A nanobody on the ribonuclease E inhibitor RraB, mutation by mutation

The target is RraB from Citromicrobium bathyomarinum, a protein that inhibits ribonuclease E; the sequence shown may be only one domain of it. The site poses a mixed chemical problem. Acidic target residues are scattered across it (Glu11, Glu17, Asp36, Asp67, Glu103, Asp105, Asp119, Glu121), yet between them lie greasy and aromatic ones (Val18, Leu22, Ile40, Phe74, Trp107, Met110). A binder must decide, position by position, whether to offer charge, polarity or bulk. Every structure here, and every verdict on binding, is computed; nothing has been measured.

Target sequence: MSVSDERLAAEWATDDEVLRSLASNGDQPEIVRSVDVSFIGDQHQLEALAKDFQADGFELAYWSETDAGEPWLFLKRIQKSDRATIHSMTRRCLQAAEEFGVEHDGWGCMAHNANGPIDNENPA

The binder is a nanobody, which meets the site mainly through its second and third binding loops, CDR2 and CDR3. Residues are numbered straight along each chain, not by an antibody scheme.

Starting nanobody sequence: QVQLVESGGGLVQAGGSLRLSCAASGRTDSVNIVGWFRQAPGKEREIVGAISQRYGLTYYADSVRGRVTISRDYAQNTVYLQMNSLKPEDTAVYYCAARRRFGFRGIELPGEYDYWGQGTQVTVSS

The two are predicted to dock like this:
């Protein structure tokens, strides 16, 4: 519900760090790709969050759990990685984390160029 | 639940290169970020760089300005730190660290990492 301007600005600064990393890895932000968001918290609250996020085009990617056995939800959406889209996504995630009493764990995606996804798995 | 073992440290001449390895074992499926840190005598532990396990995205501290490359071998649960153009100020104990946190928030902060290796010494002579 109420995410402070200060908290939002701090999280948007972190988004900009990830966007900088994507750019340095050759990302072209106008290319659509699968973007993951994740949350940690109570199973029932996370299930309710996942249903609520369907209206925003998110679908279940998978479930996991932390070392402590906490439920860990991953959702995905096909989208661009441009700054405005990512900042809007983060605002939505922070609002949902507050509303459902869960932790927003972050987001990620593969860098993409015209040839598809870019991966740093090759040995240097 | 995750064990990290660094290797590849040693003595190297200034201008030389060195490749460090971080082998992970245990519950490695819960690790989202692997970071490399270093600690010189009398200094605080500082980030060198990091790599996301799911996406292969890399982060580098400004202090290593294009002299390091982090890569991974996903099948062997191993992360590498290639260091080139080494300087005496790169002398430090280098640590591999891993964390569950998915995003990059606090990626440079040692307190954000859940598991640590014991470190490997790198000494760069002039």
């Amino acid at each position: 519900m109420s995410v402070s301007d200060e908290r939002l600005a701090a999280e948007w600064a972190t988004d900009d760090e990830v966007l900088r990393s994507l750019a340095s890895n050759g990302d072209q932000p106008e290319i659509v790709r699968s973007v993951d968001v994740s949350f940690i918290g109570d199973q029932h609250q996370l299930e309710a969050l996942a249903k609520d996020f369907q209206a925003d085009g998110f679908e279940l990617a998978y479930w996991s759990e932390t070392d402590a056995g906490e439920p860990w939800l991953f959702l995905k959406r096909i989208q661009k990685s441009d700054r405005a889209t990512i900042h809007s996504m983060t605002r939505r995630c922070l609002q949902a984390a507050e509303e459902f009493g869960v932790e927003h764990d972050g987001w990620g995606c593969m860098a993409h160029n015209a040839n598809g996804p870019i991966d740093n798995e090759n040995p240097a | 639940q995750v064990q990290l073992v660094e290797s590849g440290g040693g003595l190297v001449q200034a201008g030389g290169s060195l490749r460090l390895s971080c082998a992970a074992s245990g519950r490695t499926d819960s690790v989202n970020i692997v970071g490399w840190f270093r600690q010189a005598p009398g200094k605080e532990r500082e980030i060198v760089g990091a790599i996301s396990q799911r996406y292969g995205l890399t982060y580098y501290a400004d202090s290593v300005r294009g002299r390091v490359t982090i890569s991974r071998d996903y099948a062997q649960n191993t992360v590498y730190l290639q260091m080139n153009s080494l300087k005496p100020e790169d002398t430090a104990v280098y640590y591999c660290a891993a964390r569950r946190r998915f995003g990059f928030r606090g990626i440079e902060l040692p307190g954000e990492y859940d598991y640590w290796g014991q470190g490997t010494q790198v000494t760069v002579s002039s």

Each mutant below is built on the current lead, the best design up to that point, and is compared with it.

1. The first mutation is Y55F, in CDR2. The mutant is a better predicted binder than the start and becomes the current lead. Tyr55 hydrogen-bonds to target Asp36 and rests against Asp36, Gly108, Cys109 and Met110. Phe55 gives up the hydrogen bond but keeps all four of those neighbors. The likely inference is that the aromatic ring matters here and the hydroxyl can be spared.

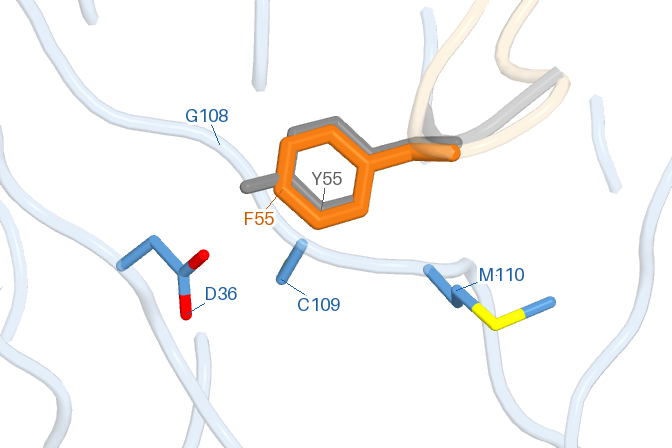
Y55F beside target residues Asp36, Gly108, Cys109 and Met110, with the old side chain gray, the new one orange and the target's residues blue. In every panel, a dashed line is a polar contact in that particular model; the text counts only contacts that most of the models share.

2. R54F changes the neighboring CDR2 residue. Predicted binding is strongly reduced, and the current lead stays as it was. In the lead, the binder's Arg54 forms a salt bridge with target Asp36 and lies along Tyr62. Phe54 still lies against Tyr62 but has no charge to offer Asp36, which plausibly explains much of the loss. Elsewhere, the binder's Arg72 also loses its salt bridge with target Glu121.

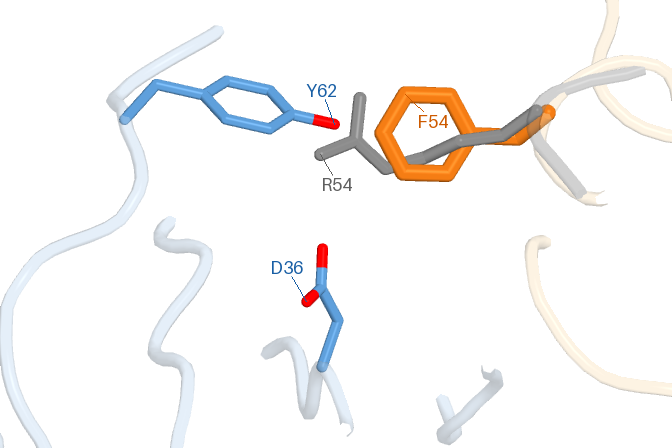
R54F beside target residues Asp36 and Tyr62.

3. R100E reverses a charge in CDR3. The modelled interface improves, and this mutant is the new lead. Arg100 makes a salt bridge with target Asp67 and touches Thr66. Glu100 still touches both, adds Trp72, and hydrogen-bonds to the backbone of Asp67, although its negative charge now sits close to that of Asp67. Losing a salt bridge and gaining a like-charge contact would ordinarily look like a bad trade, so the contacts do not really explain the gain.

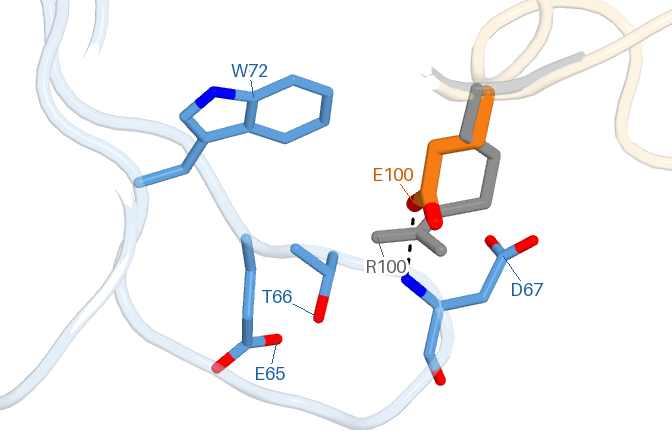
R100E beside target residues Glu65, Thr66, Asp67 and Trp72.

4. R54V and F55S are made together in CDR2. The pair is computed to be highly unfavorable, and the lead is retained. Arg54 had a hydrogen bond to target Tyr62 and lay against its ring; Val54 keeps no lasting contact with the target. Phe55 had covered Asp36, Gly108, Cys109 and Met110, while Ser55 touches only Met110. Two small side chains probably leave too much of this surface uncovered, but the double mutant cannot say which mutation costs more.

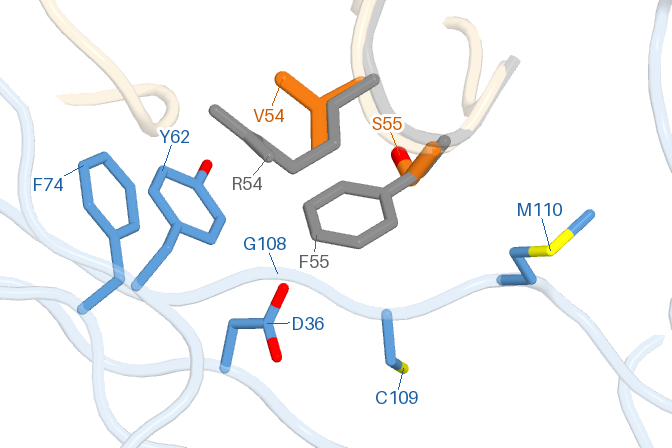
R54V and F55S beside target residues Asp36, Tyr62, Phe74, Gly108, Cys109 and Met110.

5. G56K puts a long, positively charged side chain in the middle of CDR2. The mutant is a poorer predicted binder and is not carried forward. The backbone of Gly56 hydrogen-bonds to target Asn120; in the mutant, the backbone of Lys56 bonds to Asn25 instead. The binder's Arg72 also loses its backbone hydrogen bond with Asn120. The lysine side chain shows no target contact of its own, so its charge seems to bring nothing that would repay the disturbance.

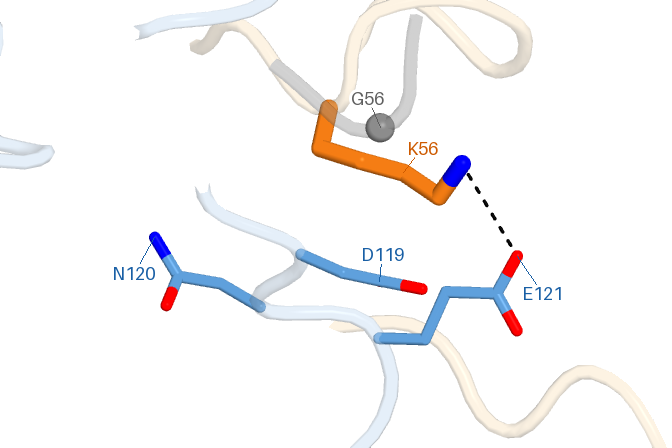
G56K beside target residues Asp119, Asn120 and Glu121.

6. F102G strips the side chain from a CDR3 residue. Predicted binding is essentially unchanged, so the lead stands. Phe102 rests against target Asp36, Ser38, Phe74, Gly106 and Trp107, and its backbone hydrogen-bonds to Asp105. Gly102 loses every one of those side-chain contacts but keeps the backbone hydrogen bond, which may be the more important part. There are shifts nearby as well: the binder's Arg54 moves from Tyr62 to Phe74, and Arg101 exchanges a salt bridge with Asp105 for one with Glu70.

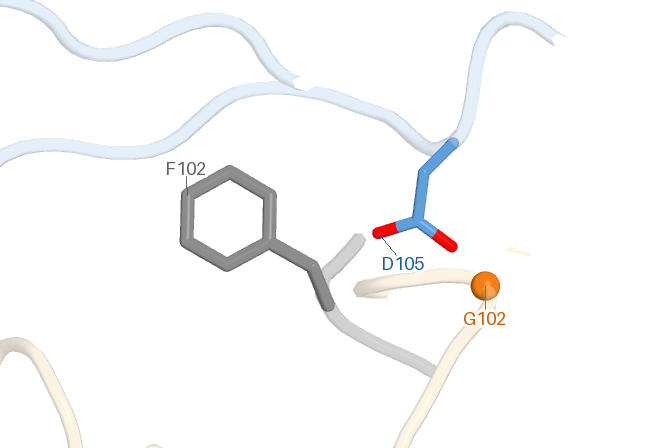
F102G beside target residue Asp105, with the old binder laid onto the new pose.

7. R54Y returns to the arginine of CDR2, this time with a ring that carries a hydroxyl. The modelled interface deteriorates, and the mutation is dropped. Arg54 hydrogen-bonds to target Tyr62 and lies against it. Tyr54 loses both contacts and only grazes Asp36. Like phenylalanine and valine, tyrosine lacks the positive charge that suits this acidic corner, a reason that fits all three replacements. The predicted loss is plain, though smaller than with R54F.

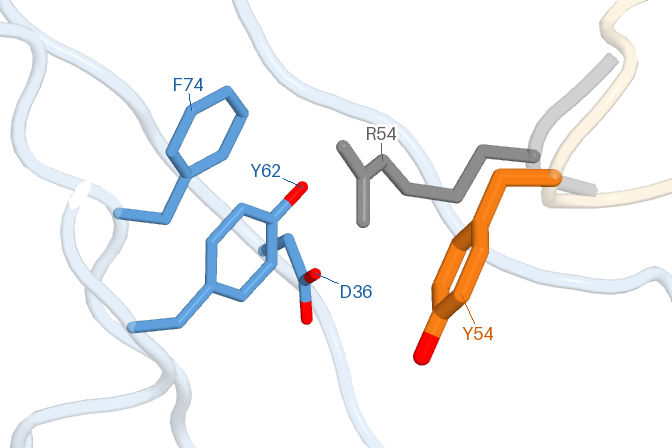
R54Y beside target residues Asp36, Tyr62 and Phe74.

8. L57G in CDR2 and F102V in CDR3 are made together. The double mutant is a far poorer predicted binder, and the lead is kept. Leu57 had nestled against target Ser21, Leu22 and Asn25, and Phe102 had its broad contact around Phe74 and Trp107. The model places neither new residue reliably, so their contacts cannot be read. Since F102G left the prediction level, losing the greasy Leu57 is a reasonable suspect, but neither mutation is tested alone here.

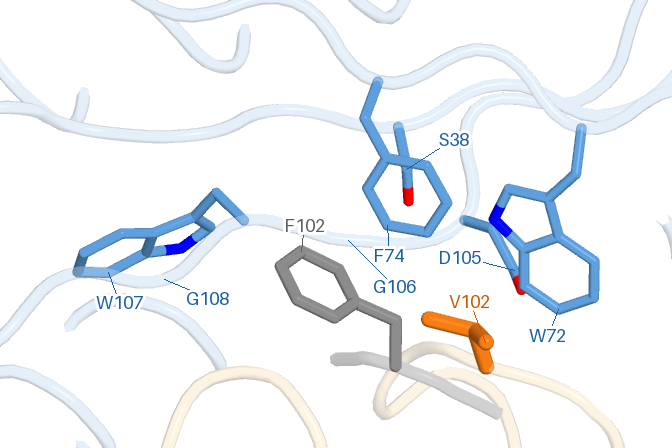
F102V beside target residues Ser38, Trp72, Phe74, Asp105, Gly106, Trp107 and Gly108.

9. T58Q in CDR2 and F104W in CDR3 arrive as a pair. Together they are computed to be favorable, and the double mutant becomes the current lead. Phe104 touched only target Val18, whereas Trp104 reaches Glu17, Val18 and Ser21. Gln58 keeps a side-chain hydrogen bond to Asn25, while its backbone bonds to Ser21 instead of Asn25. There is a cost: the binder's Arg72 loses its links to Asn120 and Glu121. The larger aromatic surface of tryptophan fits the gain, yet the two contributions cannot be separated.

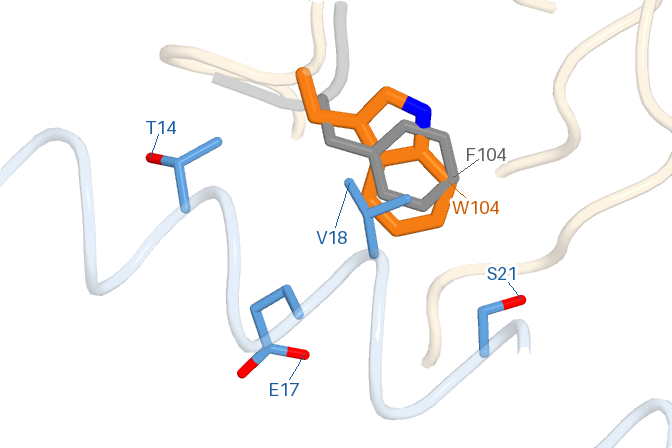
F104W beside target residues Thr14, Glu17, Val18 and Ser21.

10. F102Q replaces the CDR3 phenylalanine with a polar side chain. The mutant is predicted to bind about as well as the lead, which therefore stays. The contacts with target Asp36, Ser38, Phe74, Gly106 and Trp107 disappear, while the backbone hydrogen bond to Asp105 remains. This repeats the pattern of F102G and again suggests that the backbone contact matters more than the ring.

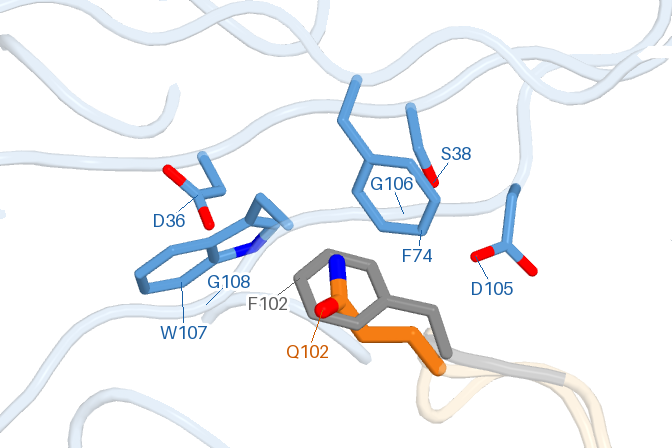
F102Q beside target residues Asp36, Ser38, Phe74, Asp105, Gly106, Trp107 and Gly108.

11. Y115F removes a hydroxyl near the end of CDR3. Predicted binding is level with the lead, and the mutation is not adopted. Tyr115 hydrogen-bonds to target Asp67; Phe115 loses that bond and has only slight contact with the same residue. The hydrogen bond therefore appears to contribute little. Removing a tyrosine hydroxyl helped at position 55, but there the ring had a wide surface to lie on.

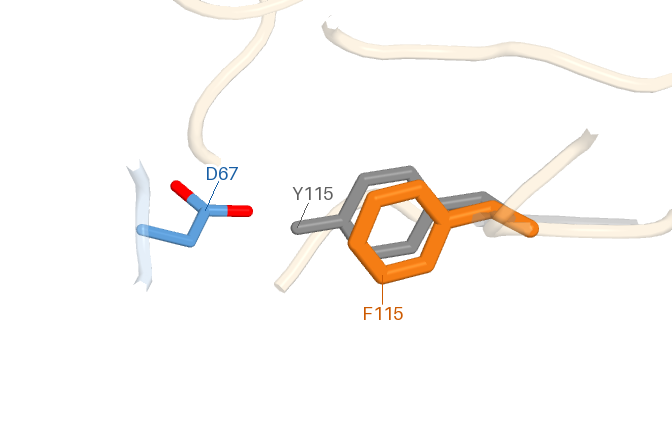
Y115F beside target residue Asp67.

12. F55P swaps the CDR2 phenylalanine for proline. The modelled interface deteriorates sharply, and the lead is unchanged. Phe55 lies against target Asp36, Gly108, Cys109 and Met110, whereas the model cannot settle where Pro55 goes. Proline has no aromatic ring to cover this patch, which is the likely problem and agrees with the poor showing of the mutant containing F55S.

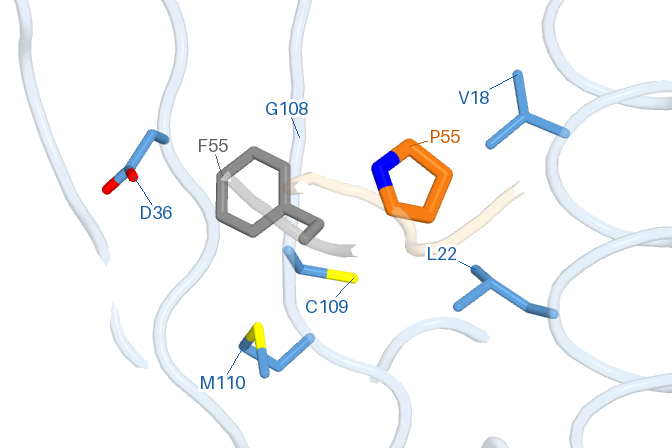
F55P beside target residues Val18, Leu22, Asp36, Gly108, Cys109 and Met110.

13. R105P removes a positive charge from CDR3. The mutant is a poorer predicted binder, so Arg105 stays. That arginine makes salt bridges with target Glu11 and Glu103 and hydrogen-bonds to the backbone of His104, despite sitting near the like-charged Arg7. Pro105 retains only a contact with Thr14. Losing the charge that pairs with two acids is the natural explanation.

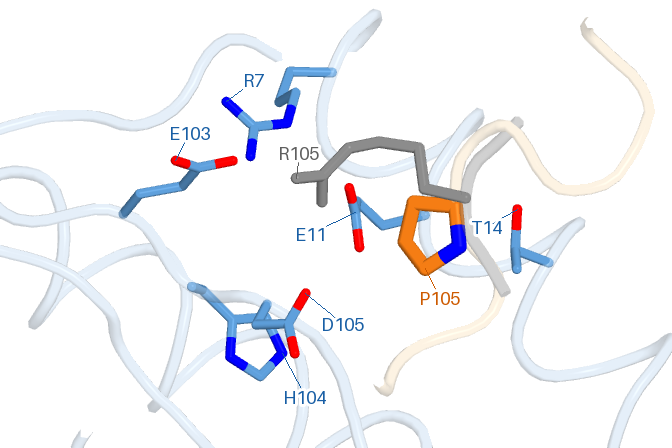
R105P beside target residues Arg7, Glu11, Thr14, Glu103, His104 and Asp105.

14. E100R and F102L are made together in CDR3. Predicted binding holds steady, and the lead is not replaced. Arg100 restores the salt bridge with target Asp67, hydrogen-bonds to the backbone of Glu65, and touches Thr66 and Trp72. Leu102 touches only Phe74 and Trp107 but keeps its backbone bond to Asp105. Arginine at 100 is thus tolerated in this pairing, although R100E had helped earlier; the contacts do not resolve the difference, and F102L may mask an effect.

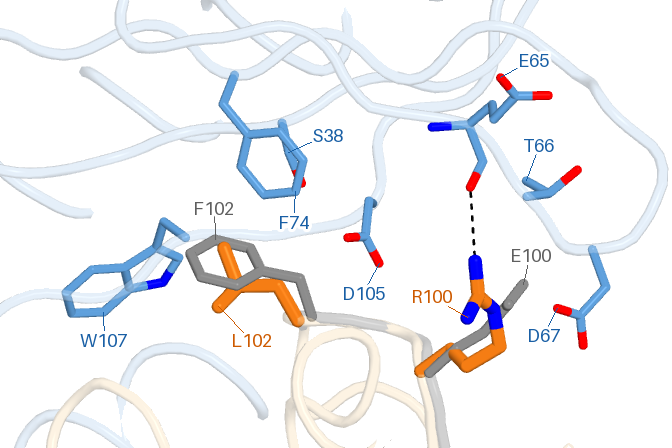
E100R and F102L beside target residues Ser38, Glu65, Thr66, Asp67, Phe74, Asp105 and Trp107.

15. G56Q gives the CDR2 glycine a polar, uncharged side chain. The mutant is predicted to be on a par with the lead and is not carried forward. Gly56 only skims target Asn25 and Asn120, while Gln56 hydrogen-bonds to Asp119 and to the backbone of Asn120. Meanwhile, the binder's Arg72 loses its salt bridge with that same Asp119, so gain and loss may cancel.

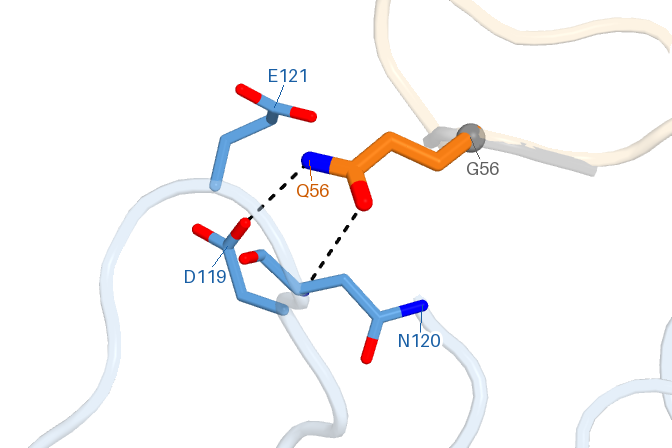
G56Q beside target residues Asp119, Asn120 and Glu121.

The best design overall is the lead set by mutant 9. It carries Y55F, T58Q, R100E and F104W, and is predicted to be a far better binder than the start.

Final nanobody sequence: QVQLVESGGGLVQAGGSLRLSCAASGRTDSVNIVGWFRQAPGKEREIVGAISQRFGLQYYADSVRGRVTISRDYAQNTVYLQMNSLKPEDTAVYYCAARERFGWRGIELPGEYDYWGQGTQVTVSS

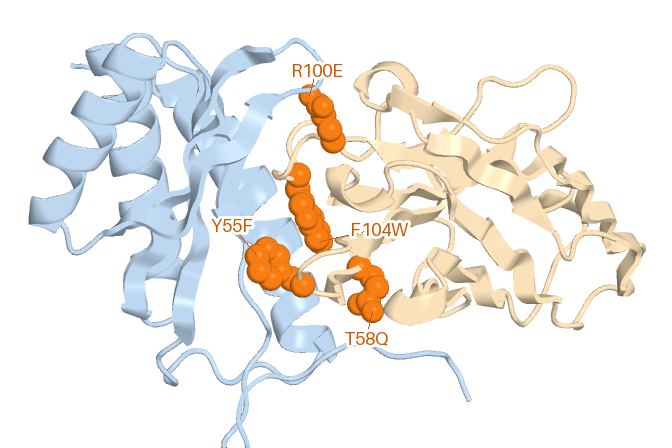
The whole final complex, with the target pale blue, the binder pale orange, and the side chains that differ from the start shown as orange spheres.

What this target wants from a binder

In CDR2, the predictions favor arginine at 54, where it can serve both Asp36 and Tyr62 of the target; phenylalanine and tyrosine both fare worse, as does valine in a double mutant. Position 55 wants a flat aromatic ring against Gly108, Cys109 and Met110, with phenylalanine preferred to tyrosine; avoid proline, and probably serine. Position 56 accepts glycine or glutamine but not lysine. Keeping leucine at 57, against Leu22, looks prudent, though its loss was tested only alongside F102V.

In CDR3, arginine at 105 earns its place by pairing with Glu11 and Glu103, and proline there is best avoided. Tryptophan at 104 is favored together with glutamine at 58, with the credit unassigned. Glutamate at 100 improved one lead, but arginine is tolerated in a later one beside F102L, so the preference is uncertain. Position 102 is forgiving: glycine and glutamine match phenylalanine, leucine is tolerated alongside E100R, and all of them keep the backbone bond to Asp105. Position 115 accepts tyrosine or phenylalanine.

The broader lesson is that an acidic site does not reward positive charge everywhere. The predictions favor arginine where it has acidic partners that its replacements cannot serve, as at 54 and 105, and aromatic bulk where the surface is greasy. A lost hydrogen bond, or even a lost ring, is not always a lost advantage.